# Editing a nanobody against a Planctomycetaceae kinase domain protein

Target, an aspartate/glutamate/uridylate kinase domain-containing protein from a Planctomycetaceae bacterium: MTQNNVFKIGGSLISSAGYIERVRHHLYQFQGDTNIIICGGGTCVQRIRQYQQQFNLSEAECHHNSLIVMDRNTRQLCQQSGWPLINSWGALTSCINTNTGSGQSIGYAVTDFVMQSDCQLPAPHLPPNWSTTSDSIAARIATLLNARLYLFKSVPPPAKDLVKLSNRGYVDNHFPIAAANINSLIFVDLSH

Starting nanobody (VHH): QVQLVESGGGLVQTGDSLRLSCAASGRTFSTYTMGWFRQAPGKERELVAAINPSGSNIYYADFAKGRFTISRDNAKNMLYLRMSSLKPEDTAVYYCAASESTYISVSRSNWDYWGQGTQVTVSS

Modelled complex:
């Protein structure tokens, strides 16, 4: 049976030169599985937070803009790696259910999922606010797909449990809830 | 805290199989995430495989997939690594490790307790 994996590429990695080749290298070892790739927002999300303060934007506007940034980063990764991009929940589940994604790495653009599909799926749902970022979105998708969740970070986890990790800003504030039922959670630091 | 003692290392030939064992003493082996690391001469210590307390979540490094099997016996406080199709590149000191984390991390800094290691040497 093909293993489903969700890989979330951390924002600090996206900011570093050569990150795409390092990600491609690490994912080569999973070439027998179905691999779903989601990028974080990187430095562009920090700019959205600055603009929120300067221009008094609503939290909903900022959350939506952060999804667009994540999807742009995932699209760039796919363009440079040659991996296909899927941008809807229905297409993703169809790909998995028909095994057409078997042995592939697939970028997943999450905006449609977060904005339209998530609320129609079993609870708990993703809050549409700053407590929910790429880590929680990846955890939600991994839960729904019964997939293993790999979080690629630039530093090792600084605490032993998820609540402490969120309190230290290593993962977003909703992550302990989003990942509560994930038995296969792996942090991979790209030290070097 | 837990004390860990590895056994089962030795000199073998390419293509051979070998089983490493790690005996744990001390409190609550069944609550730890367990792992095997290895360190070849001149290289950094790297995670080979990890297994969560219940045995339901297992991680393998790329070089171990399909060749190595991690398992645990919580009743006997034992961790195992069955290695098959051994290659000279597998030559290293193998360490048993335990973590208090609720997740698996590939970083050695997240692993709290370590054995002294057992040498595995694979000749061509």

The site centres on the target strand from L185 to D189, which pairs with the backbone of binder I104 and V106 in CDR3. That loop also meets target residues P156 to K160, while CDR2 lies against target R148, Y150, N183, S184 and I186. The binder's framework reaches a target helix at Q29.

All structures and effects on binding here come from computation, with no experiment behind them. Numbering runs sequentially along each chain and follows no antibody scheme. Each variant edits the working design, meaning the best binder so far.

## CDR2 and CDR3 around the target strand

What is the likely consequence of S56A/S109N for target engagement?

Prediction: Probably much weaker engagement. Binder S56 and S109 only graze target N183 and P156, respectively, and neither replacement holds a lasting contact. Binder N57 also stops resting against target N183, while binder K65 gains packing with target Q29. These small shifts do not readily explain so large a drop.

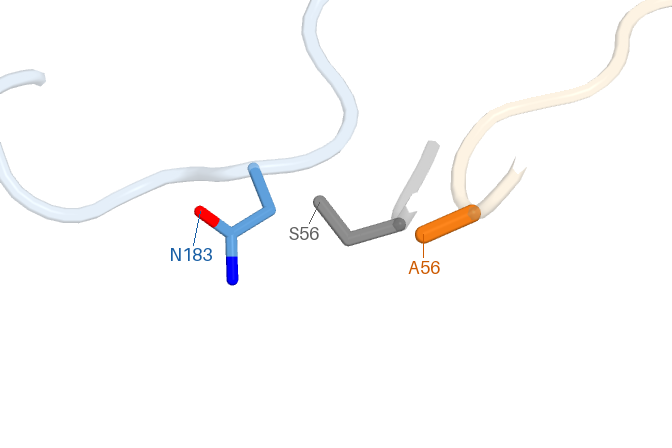
S56A beside target N183, with the old side chain in gray, the new one in orange and the target in blue. The close-ups each come from a single predicted structure, whose polar contacts are dashed; the text goes by what most predictions agree on, which may be fewer bonds.

Could you help me understand how N57L/S101Q affects recognition of the target?

Prediction: Recognition suffers badly. Binder N57 hydrogen-bonds to target S184 and the backbone of N183, and binder S101 lies against target K160. Leucine cannot make side-chain hydrogen bonds, but the variant cannot be placed reliably on the target, so the cause remains open.

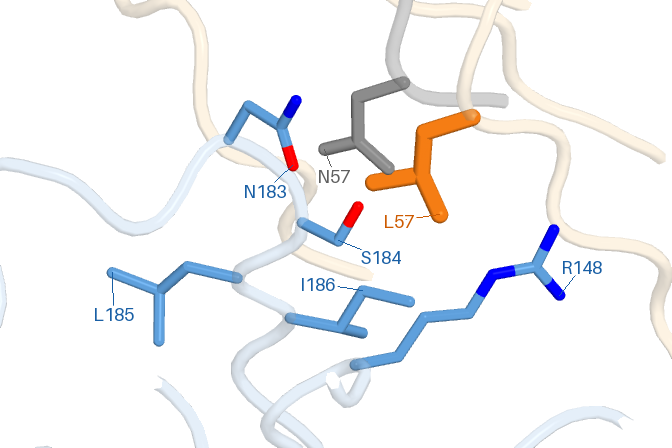
N57L among target R148, N183, S184 and I186.

Does Y103V/S105G cost us anything in binding?

Prediction: Yes, a great deal of binding is lost. Binder Y103 nestles among target P157, K160, L165, L185 and F187 and hydrogen-bonds to the backbone of A159. Binder S105 touches target P157. No dependable complex emerges. Valine is plausibly too small to replace the ring, and glycine may loosen the loop.

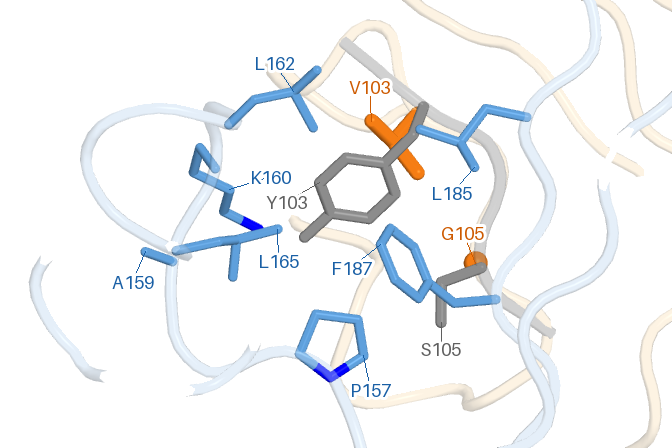
Y103V/S105G laid onto the earlier pose, with target P157, K160, L165, L185 and F187.

Does the N57I/N110D variant show enhanced affinity over the working design?

Prediction: No, greatly diminished affinity. Isoleucine removes the hydrogen-bonding amide of binder N57, and aspartate adds a charge where the backbone of binder N110 bonds to target K160. An acid near lysine might look attractive, but the variant's placement is too uncertain to show any such pairing.

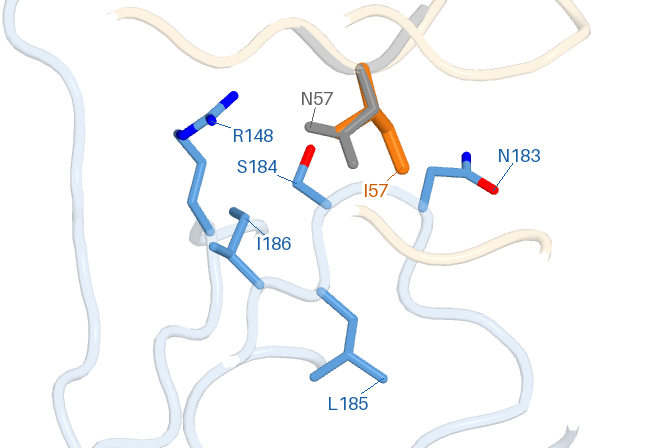
N57I overlaid on the earlier pose, near target R148, N183, S184 and I186.

Can you say whether N57L/V106T raises binding?

Prediction: It does. Binder L57 trades hydrogen bonds for packing against target R148, S184 and I186. Binder T106 keeps valine's backbone pairing with target F187 and its contact with V188, and adds a hydrogen bond to the backbone of D189. Threonine seems to suit this spot by offering a hydroxyl on a valine-like shape. Binder D62 also shifts from target Q29 to H25.

Leucine has now appeared in both a loss and a gain, so its companion edit matters. N57L/V106T enters the working design.

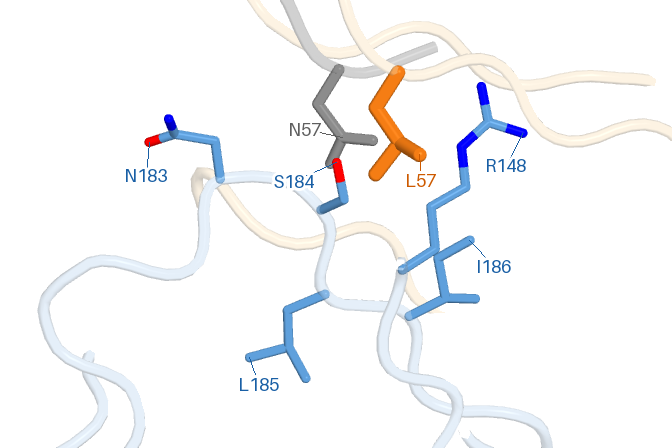
N57L with target R148, S184 and I186.

## The target's proline loop and the CDR2 patch

What should I58T/N110P do to target engagement?

Prediction: Probably strengthen it. Binder P110 retains the backbone hydrogen bond to target K160 and adds packing against P157. Proline may also steady CDR3 by restricting its backbone. Binder I58 has no persistent contact by this stage, and T58 only brushes target R148, while binder Y103 loses touch with target L165. Neither edit is tested alone, and both are carried forward.

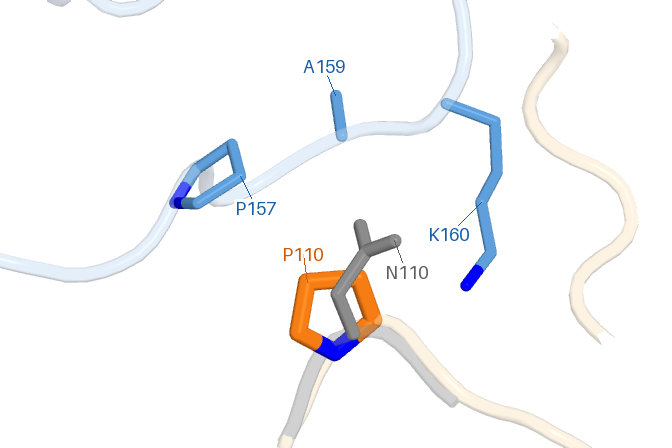
N110P beside target P157, A159 and K160.

I wonder how Y59F/S105R affects recognition of the target?

Prediction: Recognition suffers severely. In the working design, binder Y59 lies against target H26, Y150 and I186 and hydrogen-bonds to H26. Phenylalanine removes its hydroxyl, while arginine puts a long, charged chain where binder S105 meets target P157. Either could be responsible, since the variant has no trustworthy bound arrangement to inspect.

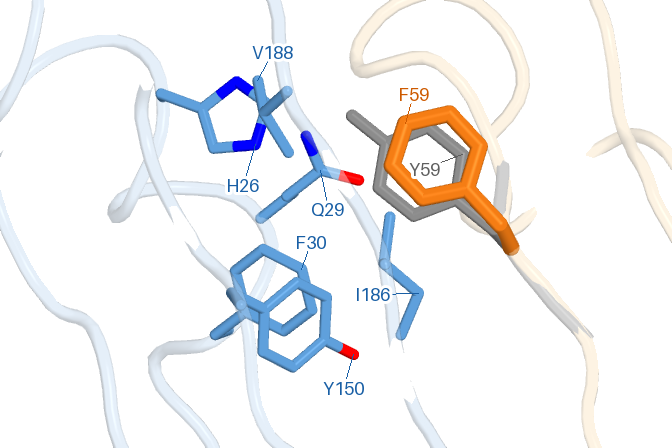
Y59F laid onto the earlier pose, with target H26, Y150 and I186.

Is there a binding cost to L57K/S101A?

Prediction: Yes, a heavy one. Binder A101 still touches target K160. Binder K57, however, leaves leucine's contacts with target R148, S184 and I186 to lie against N183 and bond to the backbones of I182 and N183. Binder Y59 loses target H26, and binder D62 loses its bond to target H25. Gains elsewhere, including a salt bridge from binder K65 to target D33, apparently do not compensate.

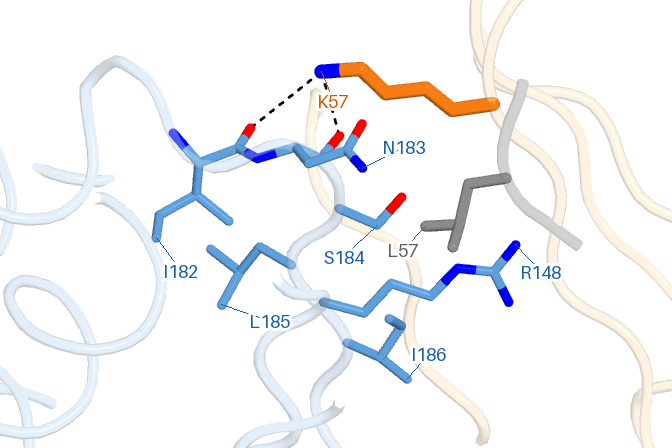
L57K among target R148, I182, N183, S184 and I186.

Is affinity enhanced in the S101D/S105F variant?

Prediction: No, it is sharply diminished. Binder S101 and S105 sit against target K160 and P157, respectively. Aspartate could in principle pair with the lysine, and phenylalanine could stack on the proline, yet no convincing complex forms. Crowding at binder position 105 is one possible reason.

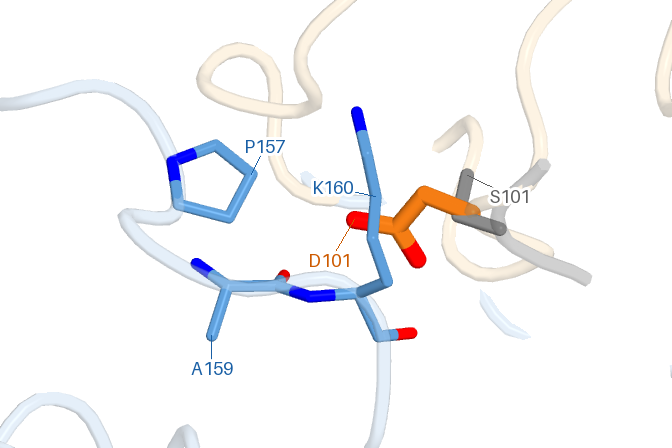
S101D superimposed on the earlier pose, near target P157, A159 and K160.

Does L57E/S109R raise binding?

Prediction: It doesn't; it lowers it substantially. Binder R109 settles against target P156, where serine only skimmed the loop. Binder E57 touches target N183 and S184 but gives up R148 and I186, forming no salt bridge with that arginine. Binder Y59 again loses target H26. A charged side chain seems a poor substitute for leucine here.

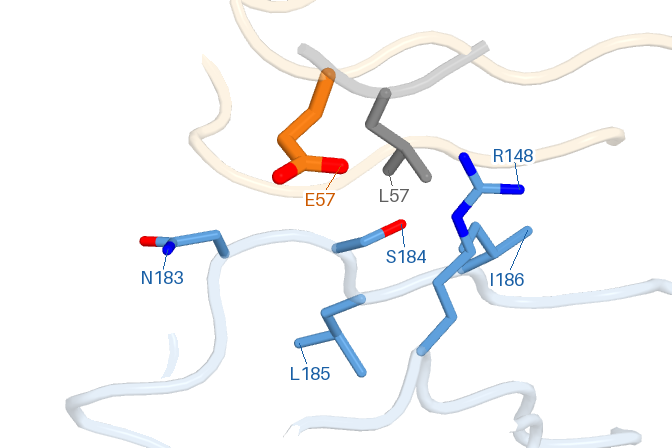
L57E with target R148, N183, S184 and I186.

What consequence would you expect from L57K/P110N for target engagement?

Prediction: Probably far weaker engagement. Binder K57 exchanges leucine's packing for a hydrogen bond to target N183. Restoring binder N110 keeps the backbone bond to target K160 but sacrifices contact with P157. As in the earlier lysine variant, bonds to target H25 and H26 disappear, which suggests that position 57 influences how this side of the binder sits.

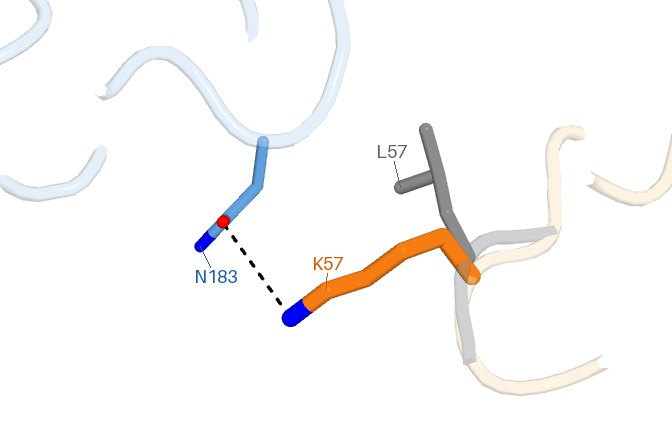
L57K beside target N183, with the old binder laid onto the new pose.

## The binder's tyrosines and their surroundings

Can you explain the effect of Y103V/D112R on recognition?

Prediction: Recognition is much poorer. Valine removes the binder ring that lies against target P157, K160, L185 and F187. Arginine reverses the charge of binder D112, the salt-bridge partner of target K160. Lost packing and charge repulsion are both reasonable explanations, though the variant's position on the target is unresolved.

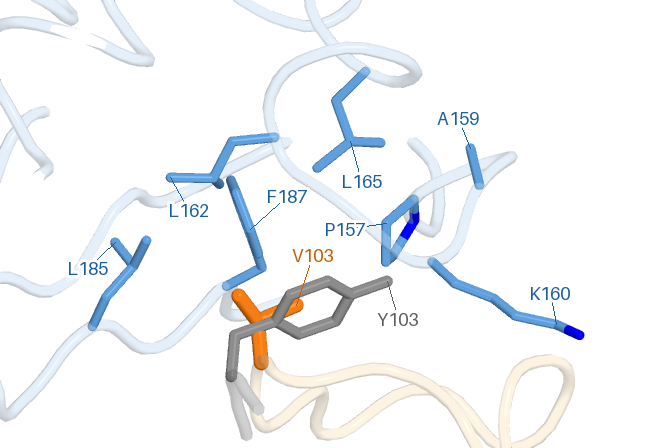
Y103V among target P157, K160, L185 and F187.

Do we give up any binding with Y59R/Y103S?

Prediction: Yes, the loss is large. Binder Y59 covers target H26, Y150 and I186, while binder Y103 covers target L185, F187 and the nearby loop. Neither flexible arginine nor small serine offers an aromatic face. The variant finds no reliable fit, possibly because both patches lose their packing at once.

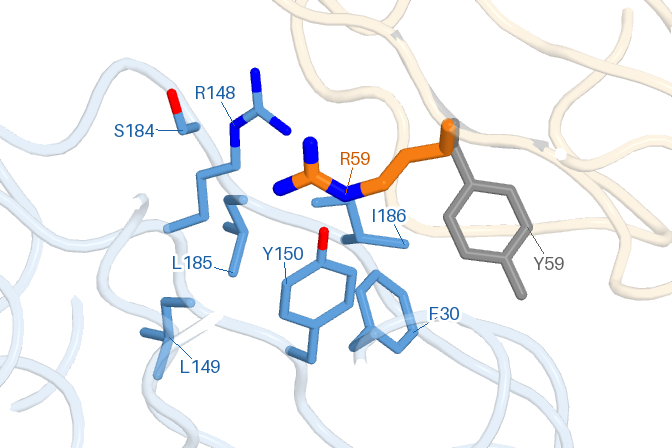
Y59R overlaid on the earlier pose, with target F30, R148, Y150 and I186.

Does Y59E/S107A have higher affinity than the working design?

Prediction: No, much lower. Binder A107 preserves serine's contact with target P156, and binder D62 gains packing with target H25. Binder E59, though, makes only glancing contact with target H26, Q29, F30 and Y150. Losing tyrosine's packing and hydrogen bond is the likelier cause, although the edits are not separated.

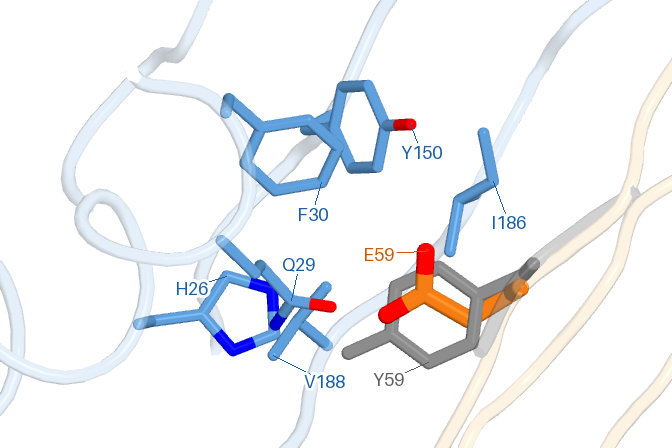
Y59E near target H26, Q29, F30 and Y150.

## CDR3 and the edges of the site

Would you say S101Q/R108A raises binding?

Prediction: It does. Binder Q101 keeps serine's contact with target K160 and extends to D161. Neither arginine nor alanine at binder position 108 holds a lasting contact. Nearby, binder Y103 exchanges target P157 for L162 and bonds to the backbone of K160, and binder S107 gains a hydrogen bond to target D189. Binder Y59 and K65 lose packing against target H26 and Q29, respectively.

CDR3 may be settling into a better fit. Since S101Q fared badly alongside N57L in the starting design, any benefit seems to depend on context. Both edits join the working design.

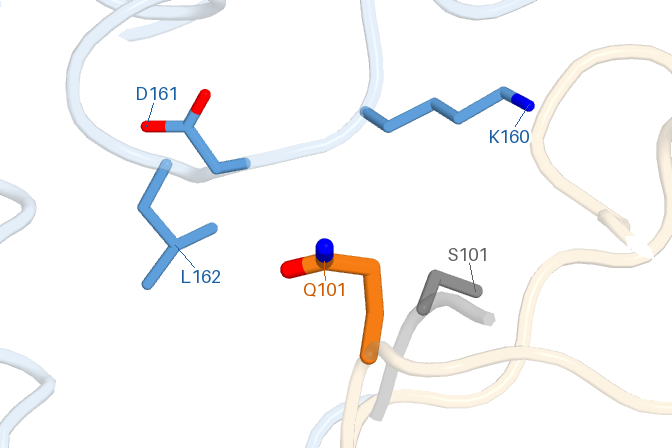
S101Q beside target K160, D161 and L162.

How is target engagement likely to respond to L57R/S107P?

Prediction: It probably weakens greatly. Arginine brings positive charge to the spot where binder L57 meets target R148, S184 and I186. Proline removes the hydroxyl and backbone NH of binder S107, which touches target P156 and bonds to D189. Either change could disrupt the fit, but no credible bound structure is available to tell.

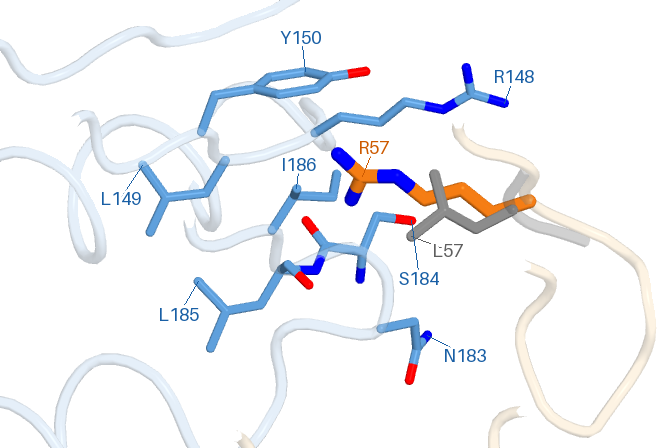
L57R laid onto the earlier pose, near target R148, Y150, S184 and I186.

Could you walk me through what Y103D/S109M does to recognition?

Prediction: Recognition deteriorates markedly. A short acid replaces the binder ring that lies against target K160, L162, L185 and F187, a largely nonpolar setting. Methionine replaces binder S109, which now hydrogen-bonds to the backbone of target P157. As with every other replacement of binder Y103, the bound position is uncertain, which casts suspicion on the missing ring.

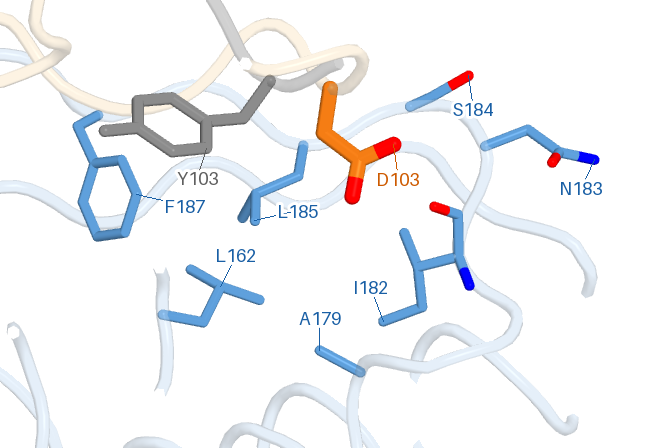
Y103D superimposed on the earlier pose, with target L162, L185 and F187.

## The whole interface

The best design carries N57L/I58T/S101Q/V106T/R108A/N110P. It is predicted to bind far better than the starting nanobody, and its interface is modelled with confidence.

Final sequence: QVQLVESGGGLVQTGDSLRLSCAASGRTFSTYTMGWFRQAPGKERELVAAINPSGSLTYYADFAKGRFTISRDNAKNMLYLRMSSLKPEDTAVYYCAASEQTYISTSASPWDYWGQGTQVTVSS

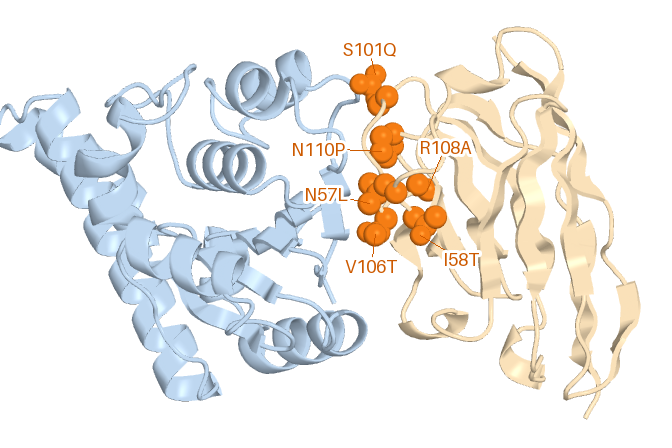
The final complex, with the target in pale blue, the binder in pale orange and side chains that differ from the start as orange spheres.

What does this target want from a binder?

The predictions favor a CDR3 that pairs with the target strand, through the backbones of binder I104 and T106 and target L185 and F187. Small hydroxyl-bearing residues at binder 106 and 107 add hydrogen bonds to target D189. Along the target loop, the favored design sets binder P110 against target P157, binder Q101 against target K160 and D161, and acidic binder D112 in a salt bridge with target K160.

They also favor broad packing around the strand: binder Y103 against target L162, L185 and F187, binder Y59 against target Y150, I186 and V188, and binder L57 against target R148, S184 and I186.

The predictions argue against replacing either of these tyrosines, putting a charge at binder 57, adding bulk at 105, placing proline at 107 or reversing the charge at 112. Because every variant pairs its edits, these preferences are best supported where a pattern recurs, as at binder 57, 59 and 103.